A phenylalanine on one of the helices of ribonuclease P protein component 2, from Candidatus Woesearchaeota, marks the site addressed here, a mixed surface of greasy and charged side chains that runs out to a strand. The binder is a 75-residue helical minibinder. Every structure and outcome below is computed, and none has been tested by experiment.

The target, possibly one domain of the protein: MTHIKPLRPSLRERKRYVVFEVISRSGVRDVKAICKAIRAAFLEFAGRIGRAAASLHVMDKEFNEEKQRGIIRINHCFVDHLRASTTFIRKIGRTKVILKSVGVSGILKKARKRYFT

The starting binder: MSLLEKALEEIENSPTPEAAIIAAFIGIQELIVEKGPEGVEEEIRKIFERVIKKYPEIEEEVRELHEMLLKALKQ

Backbone model:
């Protein structure tokens, strides 16, 4: 396999906003725990398949407790890696969860409008 | 077409072993969302078997991922 270097800055600026939903019996309020679980799952999955972690930013201030939805900003070329990696998230704290990919947008305002209203 | 059939088709259309692994996990997550994490072990097995069938060279890696996933699902 050829060495994979980080993308050039102009290509790395192509971001996607992945909207996720936390599916659980009781709901999850601990946004820091959600962020940690997503980062850990992504790093484990990406490392396992030979990819270095990309610029993944879980936008914790966007988390909506009522809808149990949040937004992840990530380089466009890792959206599917992220979606695959959430399979490994089983619990957040003591709460059993399923993280569902609800939708993907290239524009943050569209992600908010389509999935949070 | 069933979620299992969709996943198997995506694996079959995958141009690289990495793409096949990603397609497998995306398909598995869709199954878990739809049916819950319990009772999907057989579908998961069929999905990983299809990856191995198309890309035998990564069998060991796929079996390790399968084991990891099954352990995660038991928690």
């Amino acid at each position: 396999m050829t060495h994979i270097k980080p993308l050039r800055p102009s290509l790395r600026e192509r971001k996607r906003y992945v909207v996720f939903e936390v599916i659980s019996r009781s709901g999850v309020r601990d946004v820091k725990a959600i962020c940690k679980a997503i980062r850990a799952a992504f790093l484990e999955f990406a490392g396992r398949i030979g990819r270095a972690a990309a610029s993944l930013h879980v936008m914790d201030k966007e988390f909506n407790e009522e809808k149990q939805r949040g937004i992840i900003r990530i380089n466009h070329c890792f959206v599917d890696h992220l979606r695959a990696s959430t399979t490994f998230i089983r619990k957040i704290g003591r709460t059993k969860v399923i993280l569902k990919s609800v939708g993907v947008s290239g524009i943050l305002k569209k992600a908010r409008k389509r999935y949070f209203t | 077409m069933s979620l299992l059939e969709k996943a198997l088709e995506e694996i079959e259309n995958s141009p690289t072993p990495e793409a096949a692994i990603i397609a497998a996990f995306i398909g598995i997550q869709e199954l878990i969302v739809e049916k819950g994490p319990e009772g999907v072990e057989e579908e998961i097995r069929k999905i990983f078997e299809r990856v191995i069938k198309k890309y035998p060279e990564i069998e060991e890696e796929v079996r390790e991922l399968h084991e990891m996933l099954l352990k995660a699902l038991k928690q």

That phenylalanine is the target's Phe45. In the starting model, the binder's second helix lies across it and Phe88, while the fourth helix reaches target Arg48 and Arg90. Each candidate mutates the template, the best design so far, and is compared with it.

How would binding to the target shift if the binder took on M68Q?

Prediction: It would probably strengthen. Binder Met68, on the fourth helix, rests against target Glu44, Arg48 and Phe88. Glutamine keeps only Arg48 but adds a hydrogen bond to it, and binder Leu69 picks up Phe88. A polar amide plausibly suits this charged edge, even though binder Glu64 loses its salt bridge to Arg48 and Ile21 leaves target Phe45. This candidate becomes the template.

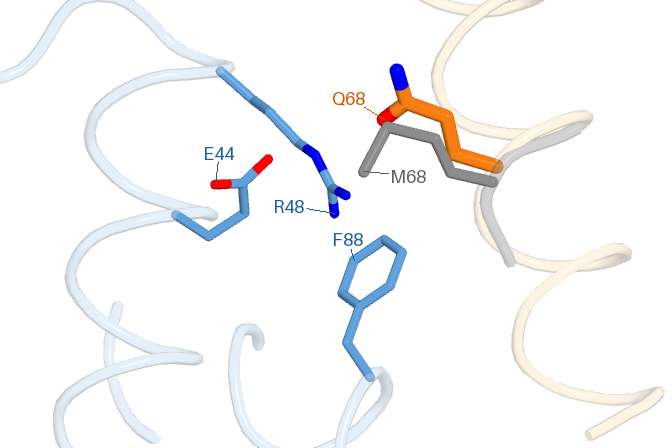
M68Q beside target Glu44, Arg48 and Phe88, with the old side chain gray, the new one orange and target residues blue. Each close-up shows one of several predicted models, with close polar atoms joined by dashes; the text counts only contacts that most of the models share.

Does I28E+V33L+L73I compromise recognition of the target?

Prediction: Yes, recognition is compromised, and the template stays. Binder Ile28 grazes target Thr87, Val33 lies against Lys100, and Leu73 against Arg90. The mutant cannot be placed reliably, so its contacts are unknown. A charge at the largely inward-facing position 28 might be costly, but the three mutations cannot be separated.

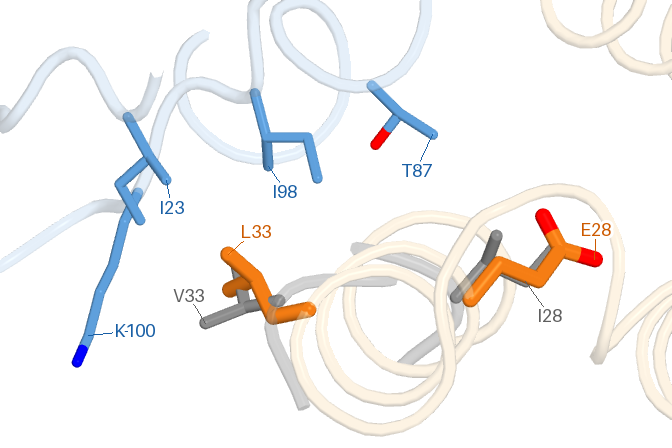
V33L and I28E with target Ile23, Thr87, Ile98 and Lys100.

Is Q29Y+E30D+I32Y likely to strengthen binding?

Prediction: No, it probably weakens it greatly, and the candidate is dropped. On the second helix, binder Gln29 hydrogen-bonds to the backbone of target Leu99, Glu30 brushes Arg83, and Ile32 meets Ile98. No dependable binding mode emerges after mutation. Two bulky rings may crowd the target strand, and one of them replaces the amide that bonds to it.

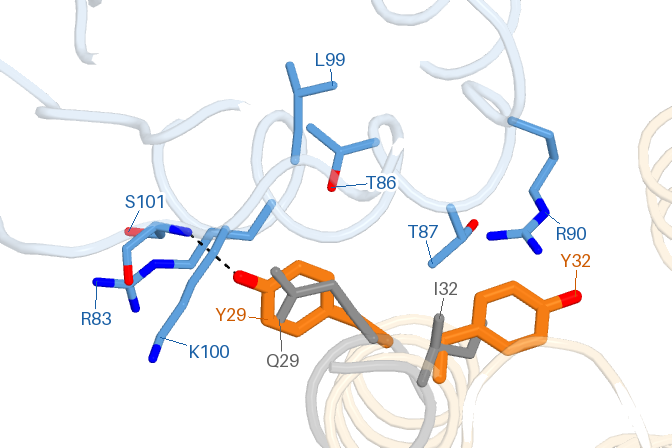
Q29Y and I32Y near target Arg83, Thr87, Arg90, Leu99 and Lys100.

Would you expect E18D+I22L+G36Q to help this binder engage the target?

Prediction: No, it should hinder engagement, so the template stands. Binder Glu18 touches target Ile49, forms a salt bridge with Arg51 and hydrogen-bonds to His81. Aspartate has the same charge on a shorter arm and holds none of these steadily. Leu22 keeps isoleucine's contacts with target Phe45, Asp80 and His81, and loop position 36 still only skims Ile98. Binder Leu65 and Gln68 also release target Arg48. Lost reach at 18 is a plausible cause, though it is not tested alone.

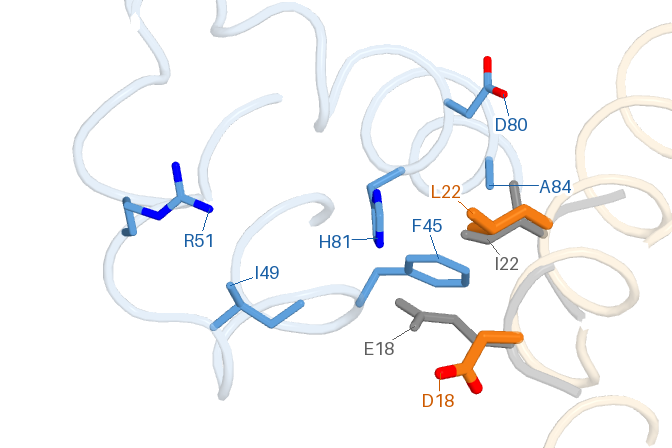
I22L and E18D with target Phe45, Ile49, Arg51, Asp80 and His81.

Is this binder improved by E61L?

Prediction: It appears not; binding worsens and the mutation is discarded. Neither glutamate nor leucine at this fourth-helix position has a lasting target contact. Binder Leu65 and Gln68 stop packing against target Arg48, which suggests an indirect effect.

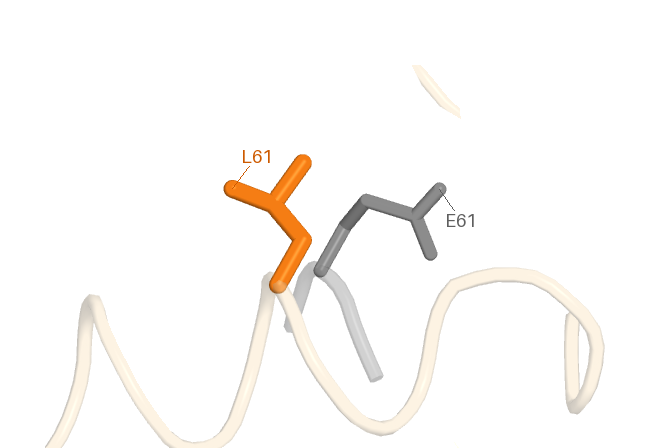
E61L, with no target residue close enough to be drawn.

Does I26N+L69T strengthen or weaken the complex with the target?

Prediction: It weakens it severely, leaving the template unchanged. Binder Ile26 covers target Asp80, Arg83 and Ala84, while Leu69 covers Thr87 and Phe88. The mutant's placement is uncertain. Making both positions more polar probably strips useful nonpolar surface from the two contacting helices at once.

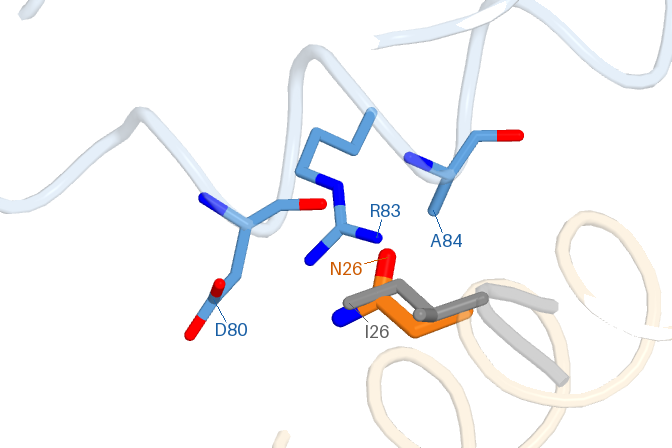
I26N with target Asp80, Arg83 and Ala84.

How would binding shift if the binder took on E18Y?

Prediction: It would likely weaken sharply, so Glu18 is retained. Tyrosine replaces the binder side chain that engages target Ile49, Arg51 and His81, and no trustworthy complex results. This single mutation shows that the position matters, perhaps because a neutral, rigid ring cannot stand in for a flexible acid beside Arg51.

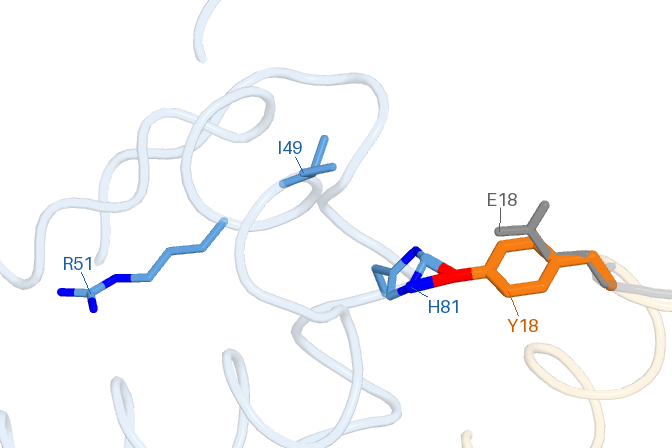
E18Y with target Ile49, Arg51 and His81.

Does I22V+E43D+Q68E compromise recognition of the target?

Prediction: Yes, recognition is badly compromised, and the candidate is set aside. Binder Ile22 sits on target Phe45, Asp80 and His81, Gln68 bonds to Arg48, and Glu43, on the third helix, has no regular partner. The mutant finds no convincing position. An acid at 68 could pair with Arg48 but could also be repelled by target Glu44; which mutation does the harm is unresolved.

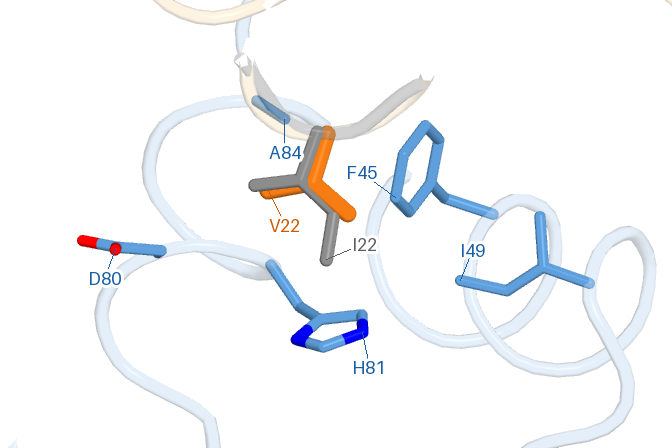
I22V with target Phe45, Ile49, Asp80, His81 and Ala84.

Is L69R likely to strengthen binding?

Prediction: No, it probably weakens it, and Leu69 stays. Binder Arg69 still packs against target Thr87 and adds hydrogen bonds to its side chain and backbone, but gives up Phe88. Elsewhere, binder Ile22 gains target Ala84 and Glu30 pairs with Arg83, while Glu18 loses Ile49 and Arg51. The new polar bonds apparently do not repay what is lost.

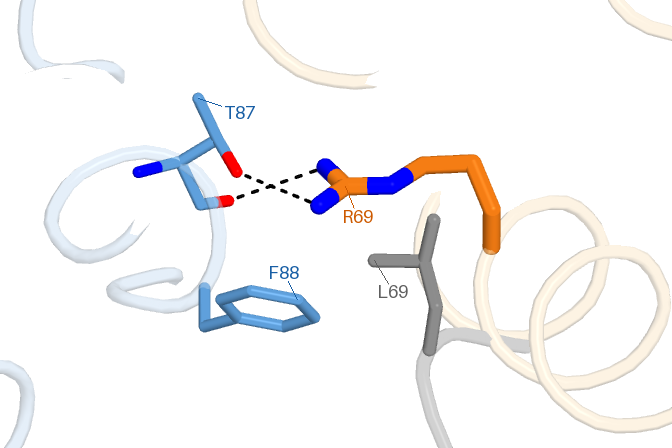
L69R with target Thr87 and Phe88.

Would you expect F25L+Q29N to help this binder engage the target?

Prediction: Yes, it should help greatly, and this becomes the template. Binder Phe25, midway along the second helix, lies among target Phe45, Ala84, Thr87 and Phe88. Leucine gives up the packing on Thr87 but keeps the rest, including a backbone hydrogen bond to Thr87. Asn29 preserves the bond to target Leu99's backbone and now rests on Thr87.

Binder Ile21, Ile22 and Ile28 gain target Phe45, Ala84 and Thr87 respectively, although Glu18, Gln68 and Leu69 each shed some packing. The two smaller side chains may together let the helix settle closer.

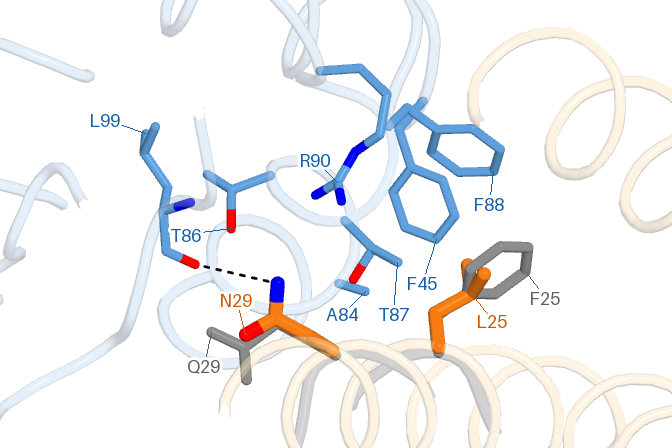
F25L and Q29N with target Phe45, Ala84, Thr87, Phe88 and Leu99.

Is this binder improved by L25V?

Prediction: It appears not; binding worsens greatly, and Leu25 remains. Valine touches target Ala84, Thr87 and Phe88 but no longer reaches Phe45. The contacts just gained by binder Ile21, Ile22 and Ile28 vanish, despite a new hydrogen bond from Asn29 to target Thr87 and packing of Leu65 on Phe88. Valine is probably too short to span this hydrophobic patch.

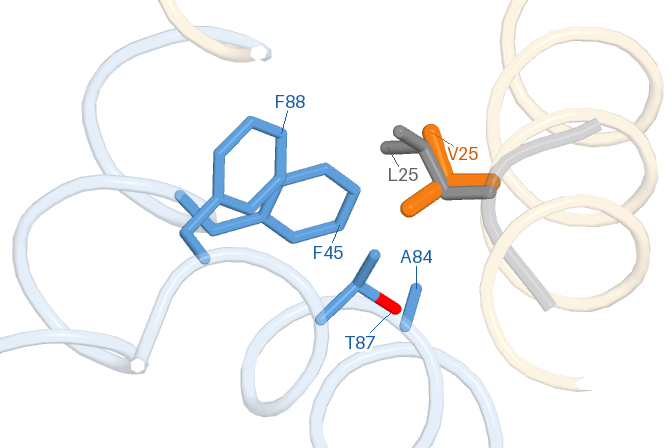
L25V with target Phe45, Ala84, Thr87 and Phe88.

Does E18H+V33W strengthen or weaken the complex?

Prediction: It weakens it, so neither mutation is kept. Binder His18 retains the hydrogen bond to target His81 and also packs against it. Trp33 extends valine's contact with target Lys100 to Ile23 and Ile98. These added contacts do not explain the decline; losing the negative charge at 18 may contribute.

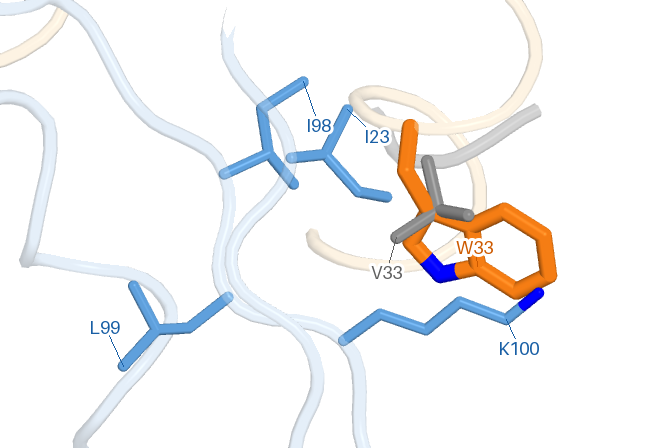
V33W with target Ile23, Ile98, Leu99 and Lys100.

How would binding shift if the binder took on T16S+I22V+A72L?

Prediction: It would probably strengthen, making this the template. Binder Ala72, on the fourth helix, only just reaches target Phe88 and Arg90, whereas leucine packs against both, and Leu69 regains Thr87. Val22 keeps target Phe45, Asp80 and His81 but loses Ala84. Loop position 16 has no stable contact either way. Filling space at 72 is an attractive explanation, but no candidate isolates it.

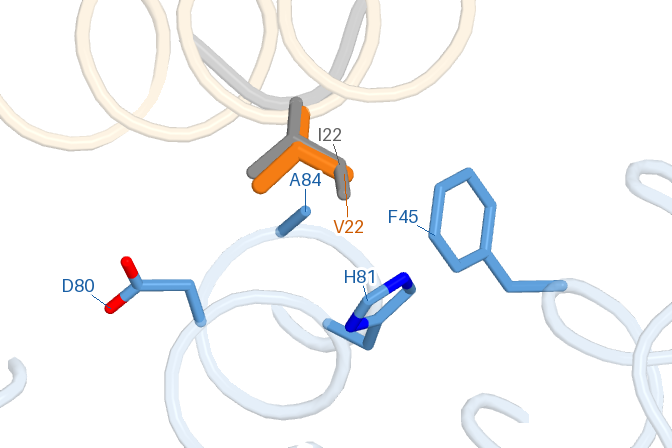
I22V with target Phe45, Asp80, His81 and Ala84.

Does L25F+K71R compromise recognition of the target?

Prediction: Yes, recognition is heavily compromised, and the template holds. Binder Phe25 keeps leucine's partners and adds packing on target Thr87, but Asn29 loses that residue and Leu69 loses both Thr87 and Phe88. Binder Glu18 gains packing on target Arg51, while position 71 stays out of steady contact. The ring may be displacing its neighbours.

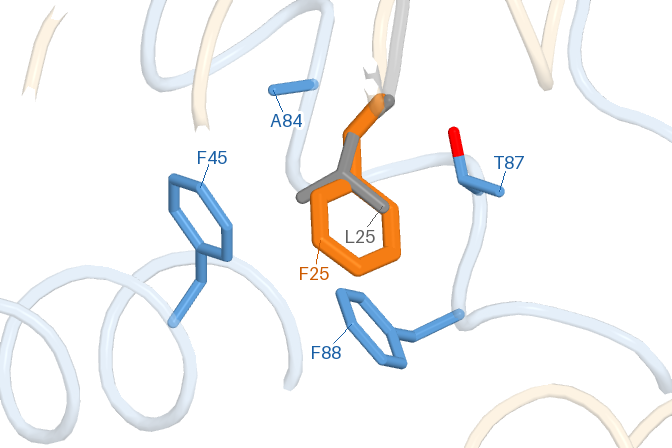
L25F with target Phe45, Ala84, Thr87 and Phe88.

Is L25F alone likely to strengthen binding?

Prediction: No, it probably weakens it greatly, and is rejected. The ring again takes up target Thr87 as binder Asn29 leaves it. Binder Ile32 loses target Arg90 and Gln68 its hydrogen bond to Arg48, although Glu30 pairs with Arg83 and Leu73 meets Arg90. In this template, phenylalanine is enough to cause the loss, probably through excess bulk.

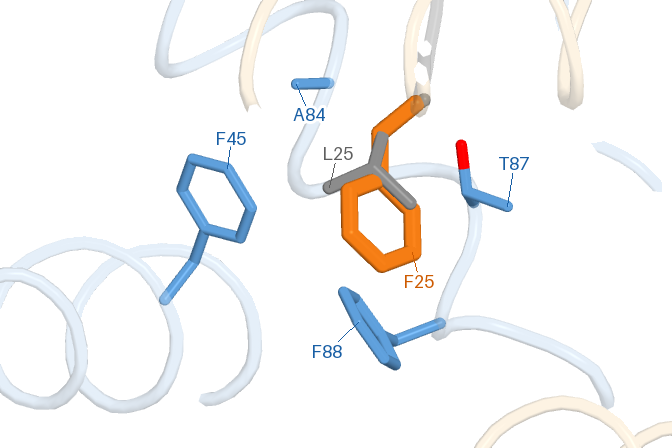
L25F amid target Phe45, Ala84, Thr87 and Phe88.

Would you expect E61L to help the present template engage the target?

Prediction: No, it should strongly hinder engagement, so Glu61 stays. Binder Glu61 now lightly touches target Arg48 and Ile49, while leucine makes no persistent contact. So small a change hardly explains the size of the loss, though longer-range attraction between the acid and Arg48 may matter.

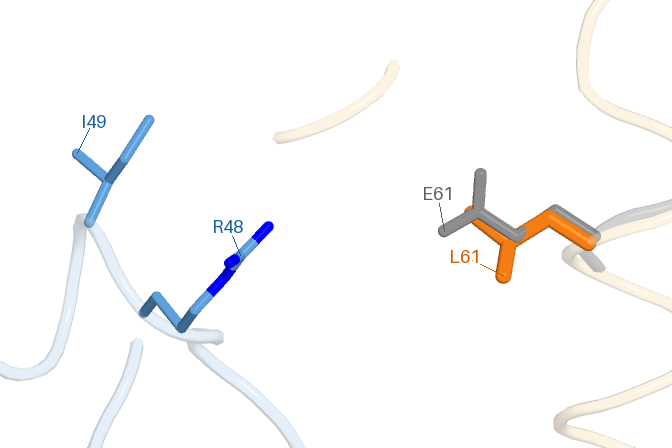
E61L with target Arg48 and Ile49.

Is this binder improved by L25F+E43D?

Prediction: It appears not; binding worsens greatly and the template is kept. Binder position 43 has no steady contact before or after. Phe25 once more packs on target Thr87, which binder Asn29 and Leu69 lose. Gln68 leaves target Phe88, while Leu73 gains Arg90. The result matches that of L25F alone.

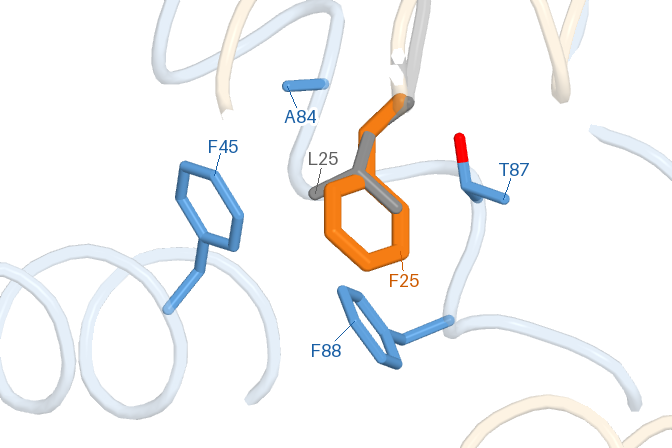
L25F surrounded by target Phe45, Ala84, Thr87 and Phe88.

The best design overall carries T16S+I22V+F25L+Q29N+M68Q+A72L. It is predicted to bind far better than the start, with a confidently modelled interface.

Its sequence: MSLLEKALEEIENSPSPEAAIVAALIGINELIVEKGPEGVEEEIRKIFERVIKKYPEIEEEVRELHEQLLKLLKQ

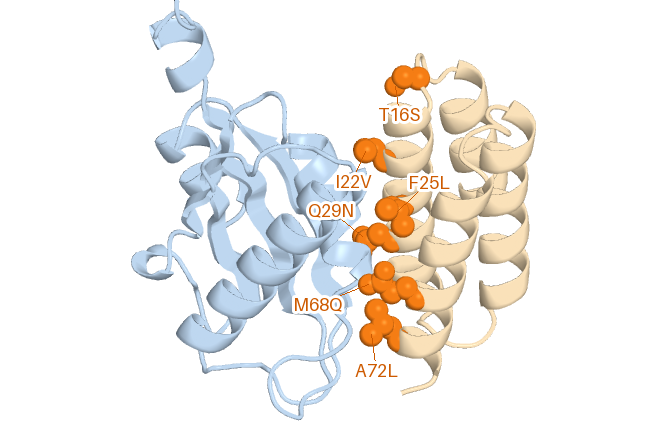
The final complex, with the target pale blue, the binder pale orange and side chains that differ from the start as orange spheres.

The predictions favor a closely fitted aliphatic face on the binder's second helix. Leucine at 25 spans target Phe45, Ala84 and Phe88, supported by binder Ile21, Val22 and Ile26. At one end, binder Glu18 supplies a long acid for target Arg51 and His81. At the other, the small amide of Asn29 bonds to the backbone of target Leu99, with binder Ile32 and Val33 against target Ile98 and Lys100. On the fourth helix, they favor glutamine at 68 for target Arg48, leucines at 69 and 72 around target Phe88, and glutamate at 61.

They disfavor valine or phenylalanine at 25, tyrosine at 18, leucine at 61 and arginine at 69. Less certainly, since these come only in combinations, they argue against aspartate or histidine at 18, aromatic rings at 29, 32 and 33, and polar residues at 26 and 28.